Scientist: The target is a DUF1059 domain-containing protein from Chloroflexota, possibly just one domain of it, and the binder is a nanobody.

Target sequence: MPTQYVRCNWMLSLALDENGDPCRYMAQAETADDVVADVSKHIQSVHGIDPADLQNNIRAVTKPIRTKPLGTRAPGEH

Starting nanobody: EVQLVESGGGLVKPGGSLRLSCAASGFTLSDDLTAWFRQAPGKEREFVSAIFRSGSTFYADSVKGRFTISRDNAKNSLYLQMNSLRAEDTAVYYCARGHEDYYDLLEEGFDYWGQGTLVTVSS

The two are predicted to dock like this:
Amino acid sequence: MPTQYVRCNWMLSLALDENGDPCRYMAQAETADDVVADVSKHIQSVHGIDPADLQNNIRAVTKPIRTKPLGTRAPGEH
Amino acid sequence: EVQLVESGGGLVKPGGSLRLSCAASGFTLSDDLTAWFRQAPGKEREFVSAIFRSGSTFYADSVKGRFTISRDNAKNSLYLQMNSLRAEDTAVYYCARGHEDYYDLLEEGFDYWGQGTLVTVSS
Repeated sequence: MPTQYVRCNWMLSLALDENGDPCRYMAQAETADDVVADVSKHIQSVHGIDPADLQNNIRAVTKPIRTKPLGTRAPGEH
Repeated sequence: EVQLVESGGGLVKPGGSLRLSCAASGFTLSDDLTAWFRQAPGKEREFVSAIFRSGSTFYADSVKGRFTISRDNAKNSLYLQMNSLRAEDTAVYYCARGHEDYYDLLEEGFDYWGQGTLVTVSS
């Protein structure tokens, strides 16, 4: 199964790191559930925002990492 | 002008190690998606490894656990440490720059490429 990923700034486009730069945090994992858990922990611990209401949004924008064109992978992959 | 120059290729026996370097100029390497690809004779160029702006890394299954991508921002350089080399790792290795607005690691997502460095793994 392809590795799944999401970026913090896809949910929190105005979130900043400690230096005042846009947040570059990227979660990646073997499953969407693990990605959601990872980035949720980051959002809460780093940005102080309760991720409870974001879970569906995080899952909706979580994407697979692909290294091959469509048509060279198993059916149902992009 | 954006340039990428690979070095460090050579002949190595199976089980051996090599470290590839890619010197970048004309852009700040850590601001972009950067990656290694390889092309074996008669084959399509294939993804090897990438490092994202966040510092997160990703590896093709065939090299995972054996290869390590890294970068040195002070030298504006990308590296590939290759351990436990096998005959199937024989290829020309390319470094490339892409944009993180694209989540795919397909070669068409990369707009600048080095000229390549040859790695030959042979007895």

What does the site look like?

Colleague: It combines the target's strand residues Tyr5, Arg7, Met26 and Gln28 with its loop residues Thr3, Arg24, Tyr25 and Ile65 through Pro69, mixing positive charges with nonpolar surface. The nanobody's CDR1 meets target Arg24, CDR2 lies along the target's Arg24 to Gln28 stretch, and CDR3 reaches target Arg7 and the Ile65 loop. Numbering is sequential along each chain, without an antibody scheme. All structures and outcomes here are computed, not measured.

Scientist: What does p.Ser56Phe + p.Glu100Tyr do to the starting nanobody?

Colleague: It underperforms in silico, so the start remains the current lead. Binder Ser56 only grazes target Met26 and Gln28, while binder Glu100 forms a salt bridge with target Arg7. Losing that charge or adding bulky rings could hurt, but the variant has no reliable pose to distinguish these explanations.

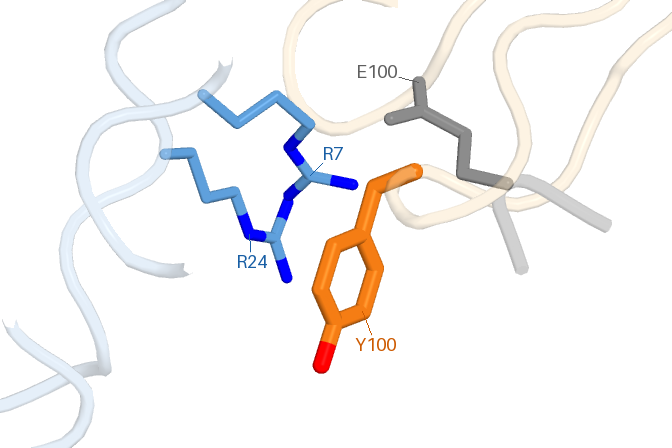
The p.Glu100Tyr edit is shown with the old side chain in gray, the new one in orange, and target Arg7 and Arg24 in blue. The close-ups each come from a single predicted structure, whose polar contacts are dashed; the description keeps to bonds found in a majority of the models.

Scientist: And p.Arg53Asp, in CDR2?

Colleague: This edit is predicted to strengthen binding and gives the new current lead. Binder Arg53 holds a positive charge close to target Arg24. Aspartate still rests against Arg24 and forms a salt bridge with target Arg7. Replacing repulsion with attraction apparently outweighs the accompanying losses: binder Glu100 lets go of Arg7, and binder Ser54 loses its packing against Arg24.

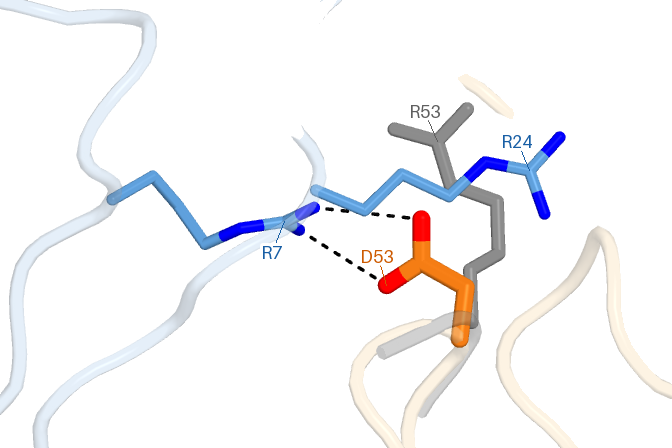
The p.Arg53Asp edit appears with target Arg7 and Arg24.

Scientist: How does p.Ser54Arg + p.Ser56Trp fare?

Colleague: The calculation disfavors it, and neither edit is kept. Both binder serines lightly brush the target around Met26. The variant cannot be placed with confidence, so crowding, or a new positive charge near target Arg24, is only a possible cause.

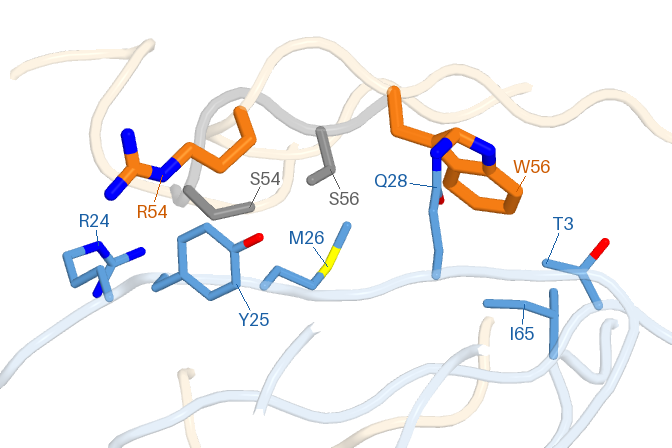
The edits p.Ser54Arg + p.Ser56Trp are shown with target residues including Arg24, Met26 and Gln28.

Scientist: What about p.Ser30Ala, in CDR1?

Colleague: Predicted binding is about the same, so the current lead stays. Binder Ser30's backbone hydrogen bond to target Arg24 gives way to a glancing contact, and binder Asp104 loses its salt bridge to target Arg66. The contacts don't explain why this costs so little.

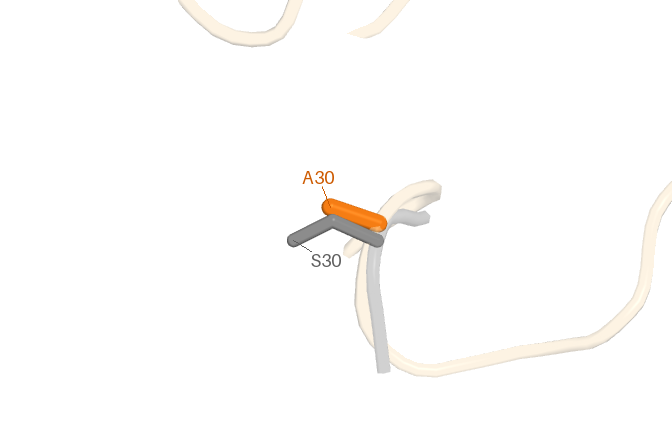
The p.Ser30Ala edit is shown with no target residue near enough to draw.

Scientist: What happens with p.Asp53Asn + p.Leu105Ile?

Colleague: It comes out roughly level in silico and is not adopted. Binder Asn53 hydrogen-bonds to target Arg7, and binder Glu100 regains its salt bridge there, perhaps compensating for the lost charge. Like leucine, binder Ile105 lies against target Ile65 and Thr67 and makes a backbone-to-backbone hydrogen bond with target Arg66.

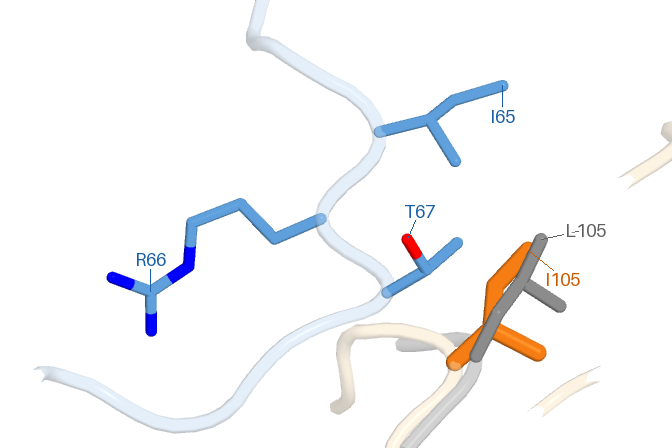
The p.Leu105Ile edit appears with target Ile65, Arg66 and Thr67.

Scientist: And p.Ser54Pro + p.Leu105Phe?

Colleague: That pair is predicted to weaken binding greatly. No dependable pose emerges. Proline could distort CDR2 where serine makes only light contact, and phenylalanine may not fit leucine's place against target Ile65 and Thr67. Either or both could be responsible.

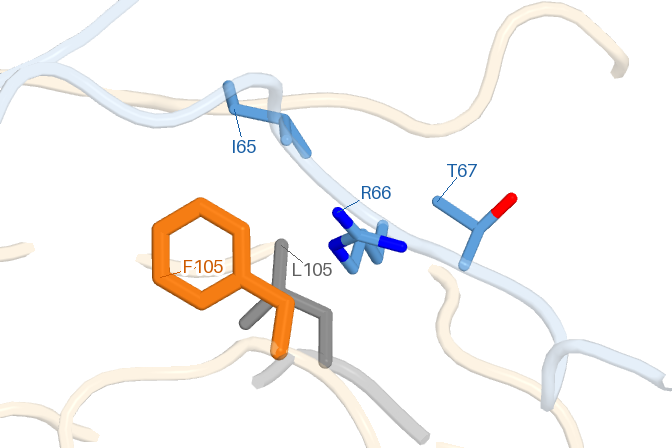
The p.Leu105Phe edit is drawn with target Ile65, Arg66 and Thr67.

Scientist: How about p.Phe52Tyr + p.Leu106Pro?

Colleague: It is strongly disfavored by the calculation. In the current lead, binder Phe52 rests on target Met26, and binder Leu106 lies along target Arg66 through Pro69. The variant's placement is uncertain, but a hydroxyl at a nonpolar contact or a proline constraining CDR3 could disturb the fit.

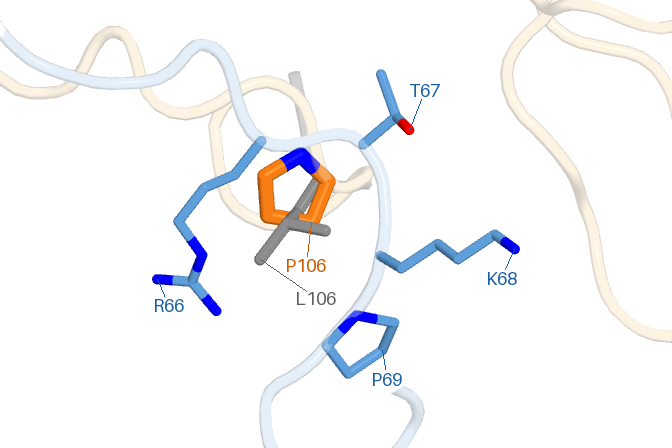
The p.Leu106Pro edit is overlaid on the earlier pose, with target Arg66 through Pro69.

Scientist: What does p.Leu105Tyr do alone?

Colleague: It underperforms badly in silico. Leucine's contacts with the target's Ile65 to Thr67 stretch give way to an unresolved arrangement. A large aromatic ring may be hard to accommodate where the two backbones come close enough to hydrogen-bond.

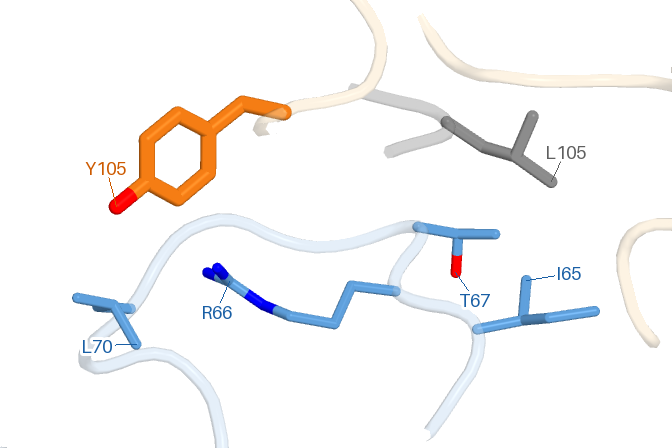
The p.Leu105Tyr edit is laid onto the earlier pose, with target Ile65, Arg66, Thr67 and Leu70.

Scientist: And p.Asp53Lys + p.Asp104Asn?

Colleague: Binding is predicted to weaken sharply. These binder aspartates pair with target Arg7 and Arg66, respectively, and the edits reverse one charge and remove the other. That plausibly spoils the electrostatic match, though there is no trustworthy pose to confirm it.

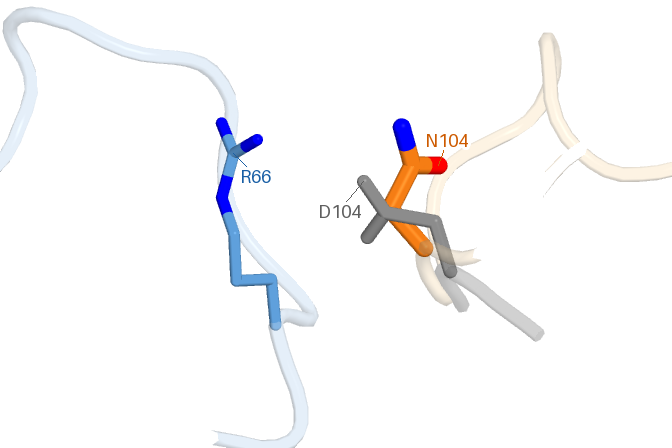
The p.Asp104Asn edit is overlaid on the earlier pose beside target Arg66.

Scientist: What about p.Leu105Lys?

Colleague: The calculation heavily disfavors it. The new contacts cannot be assigned reliably. Lysine would bring a charge to leucine's packing site on target Ile65 and Thr67, next to the target's positive Arg66, which probably makes it a poor match.

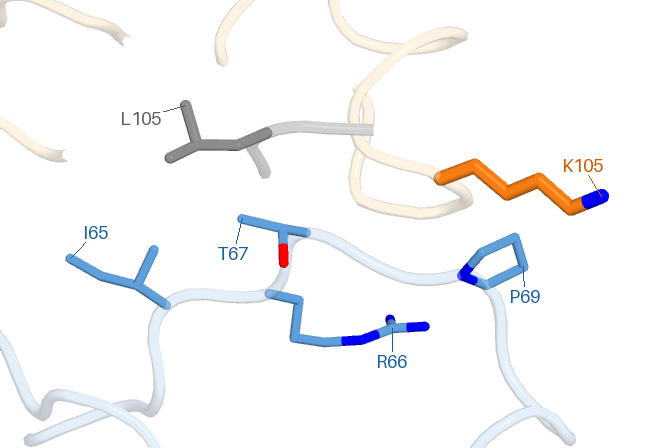
The p.Leu105Lys edit is laid onto the earlier pose, with target Ile65, Arg66, Thr67 and Pro69.

Scientist: How does p.Ser54Leu compare?

Colleague: It underperforms by a wide margin in silico. Binder Ser54 hardly contacts target Arg24 and Met26, yet with leucine no convincing pose is found. The contacts alone don't explain this, although the position may have little spare room.

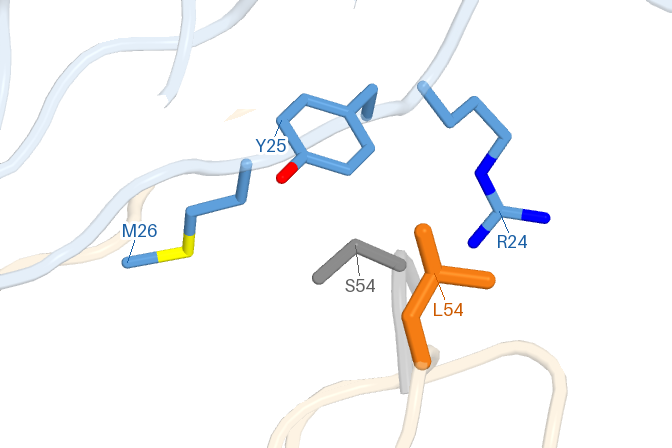
The p.Ser54Leu edit appears with target Arg24, Tyr25 and Met26.

Scientist: And p.Ser56Asn + p.Leu106Val?

Colleague: This variant is strongly favored by the calculation and becomes the current lead, retaining Asp53. Where serine only skims the surface, binder Asn56 packs against target Met26 and hydrogen-bonds to its backbone and to target Gln28. An amide suits this exposed strand because it can both donate and accept hydrogen bonds. Binder Val106 keeps target Thr67 and Lys68 but gives up leucine's contacts with Arg66 and Pro69. The new bonds are suggestive, but neither edit is tested alone, so the credit belongs to the pair.

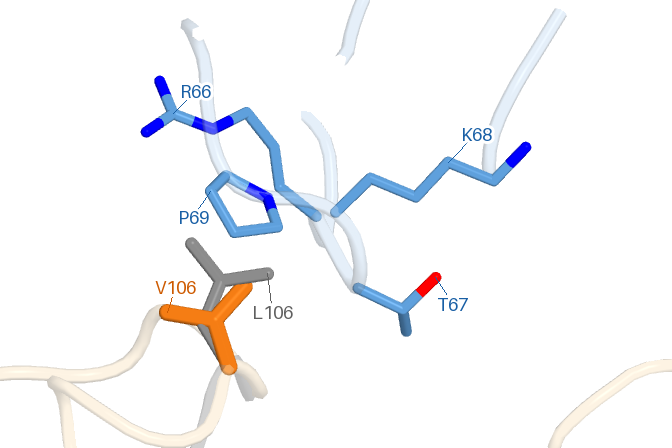
The p.Leu106Val edit is shown with target Arg66 through Pro69.

Scientist: What does p.Asp53Lys do in this background?

Colleague: It is predicted to weaken binding. Binder Lys53 loses aspartate's salt bridge to target Arg7 and only brushes target Arg24. Binder Glu100 picks up a bridge to Arg7, apparently without making up the difference. As with the original arginine, positive charge seems unwelcome here.

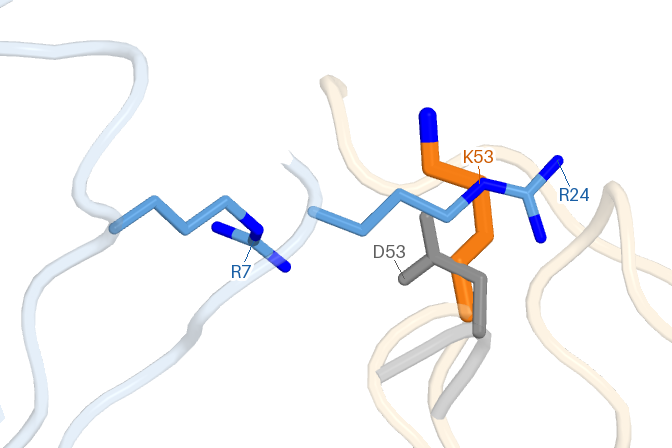
The p.Asp53Lys edit is drawn with target Arg7 and Arg24.

Scientist: How about p.Phe52Lys + p.Asp104Asn?

Colleague: In silico, it severely underperforms the current lead. The edits remove the ring that covers target Met26 and the charge that pairs with target Arg66. Both losses could matter, but they come together and the resulting pose is too uncertain to interpret.

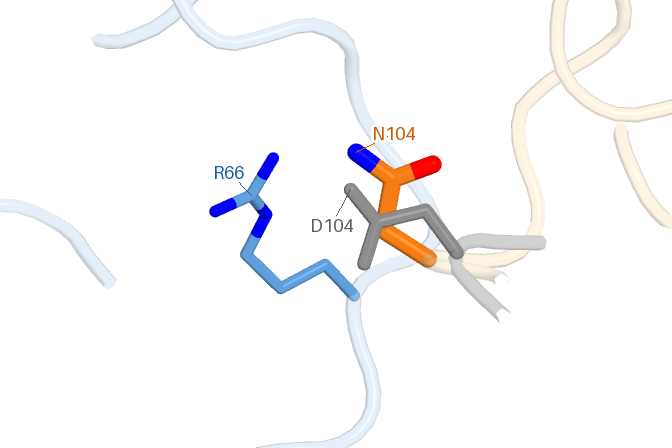
The p.Asp104Asn edit is superimposed on the earlier pose with target Arg66.

Scientist: What happens with p.Asp31Tyr + p.Phe58Ile?

Colleague: The pair is disfavored by the calculation. Binder Tyr31 lies against target Arg24 but cannot reproduce aspartate's salt bridge. Binder Ile58 keeps target Thr3 and Ile65 while losing phenylalanine's reach to Thr67. Either loss could contribute.

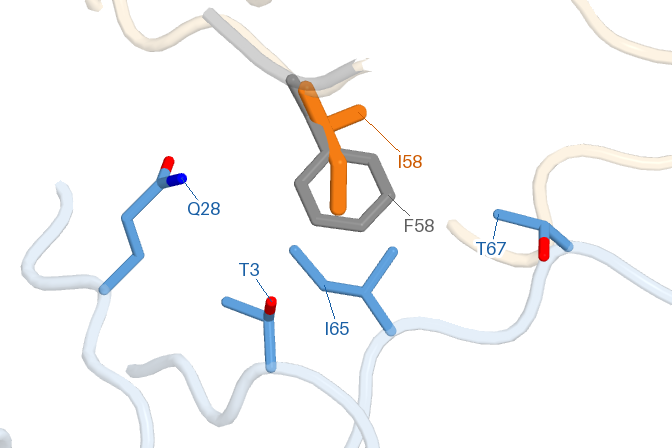
The p.Phe58Ile edit appears with target Thr3, Gln28, Ile65 and Thr67.

Scientist: And p.Phe58Leu by itself?

Colleague: It is predicted to weaken binding substantially. Binder Leu58 also keeps target Thr3 and Ile65 and loses Thr67, while binder Val106 gains contact with target Arg66. The broad ring seems to span this patch better than a branched chain. The contacts don't show why this drop exceeds that of the preceding pair.

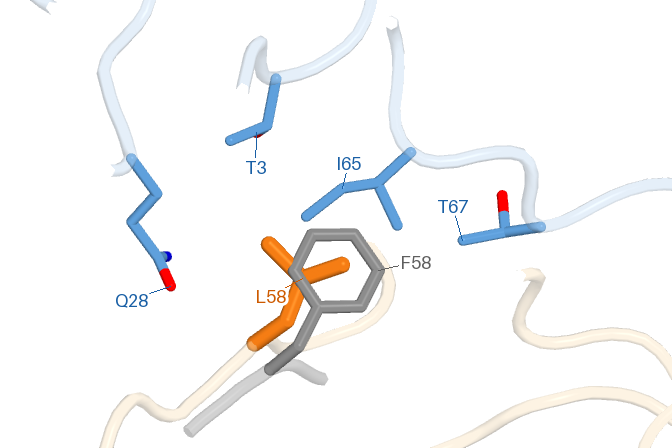
The p.Phe58Leu edit is shown with target Thr3, Gln28, Ile65 and Thr67.

Scientist: What about p.Asp104Val?

Colleague: That variant underperforms in silico. Binder Val104 still sits against target Arg66, but the salt bridge is gone, suggesting that the charge contributes something packing cannot replace.

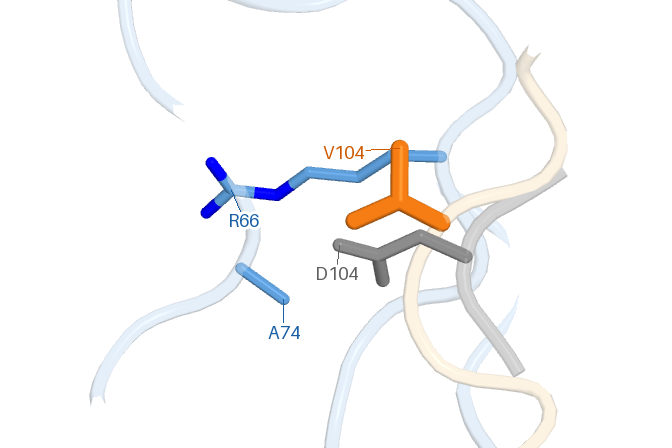
The p.Asp104Val edit is drawn with target Arg66 and Ala74.

Scientist: How does p.Ser54Gln fare?

Colleague: The calculation strongly disfavors it. Binder Gln54 presses against target Arg24, Tyr25 and Met26, which serine merely grazes. Meanwhile, binder Asp31 loses its salt bridge to target Arg24, binder Asn56 its hydrogen bond to target Gln28, and binder Leu105 its packing against target Thr67. The longer side chain seems to gain local contact by shifting the rest of the interface.

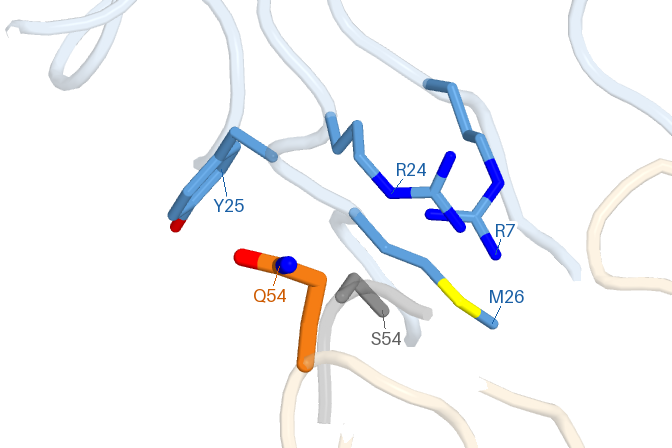
The p.Ser54Gln edit appears with target Arg7, Arg24, Tyr25 and Met26.

Scientist: Which design is best overall?

Colleague: The one carrying p.Arg53Asp + p.Ser56Asn + p.Leu106Val. It far outperforms the start in silico, and its interface is predicted with confidence.

Final nanobody: EVQLVESGGGLVKPGGSLRLSCAASGFTLSDDLTAWFRQAPGKEREFVSAIFDSGNTFYADSVKGRFTISRDNAKNSLYLQMNSLRAEDTAVYYCARGHEDYYDLVEEGFDYWGQGTLVTVSS

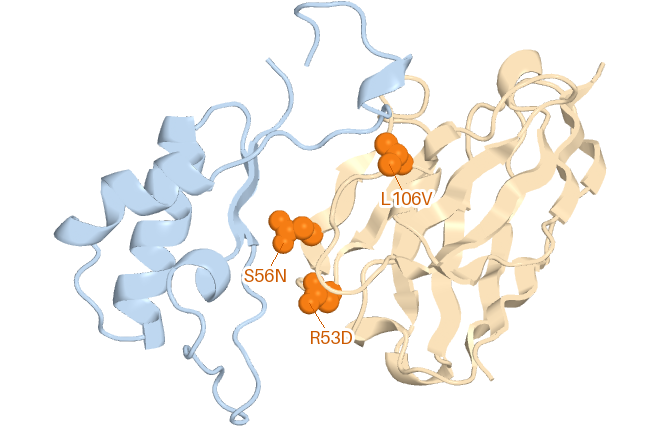
The whole final complex shows the target in pale blue, the binder in pale orange, and side chains that differ from the start as orange spheres.

Scientist: So what does this target want from a binder?

Colleague: The predictions favor acidic side chains facing its arginines: binder Asp31 at target Arg24, binder Asp53 at target Arg7, and binder Asp104 at target Arg66. Single edits support this at positions 53 and 104, while position 31 changes only in a pair. Neutral asparagine at 53 appears tolerable alongside isoleucine at 105.

For packing, they favor phenylalanine at binder position 58 and a branched nonpolar side chain at 105, against target Ile65 and Thr67. Binder Asn56, hydrogen-bonding along the target strand, is favored together with Val106. Binder Phe52 on target Met26 looks worth keeping, though it is never edited alone. The binder's Phe47, Thr57 and Tyr103 also make contacts but remain untested.

The predictions argue against positive charge at binder positions 53 and 105, aromatic bulk at 105, and smaller aliphatic side chains at 58. Prolines at 54 or 106 and large rings at 56 appear only in disfavored pairs, so that warning is less certain. At binder position 54, they favor keeping the small serine: a residue that makes little contact does not necessarily leave room for a larger one.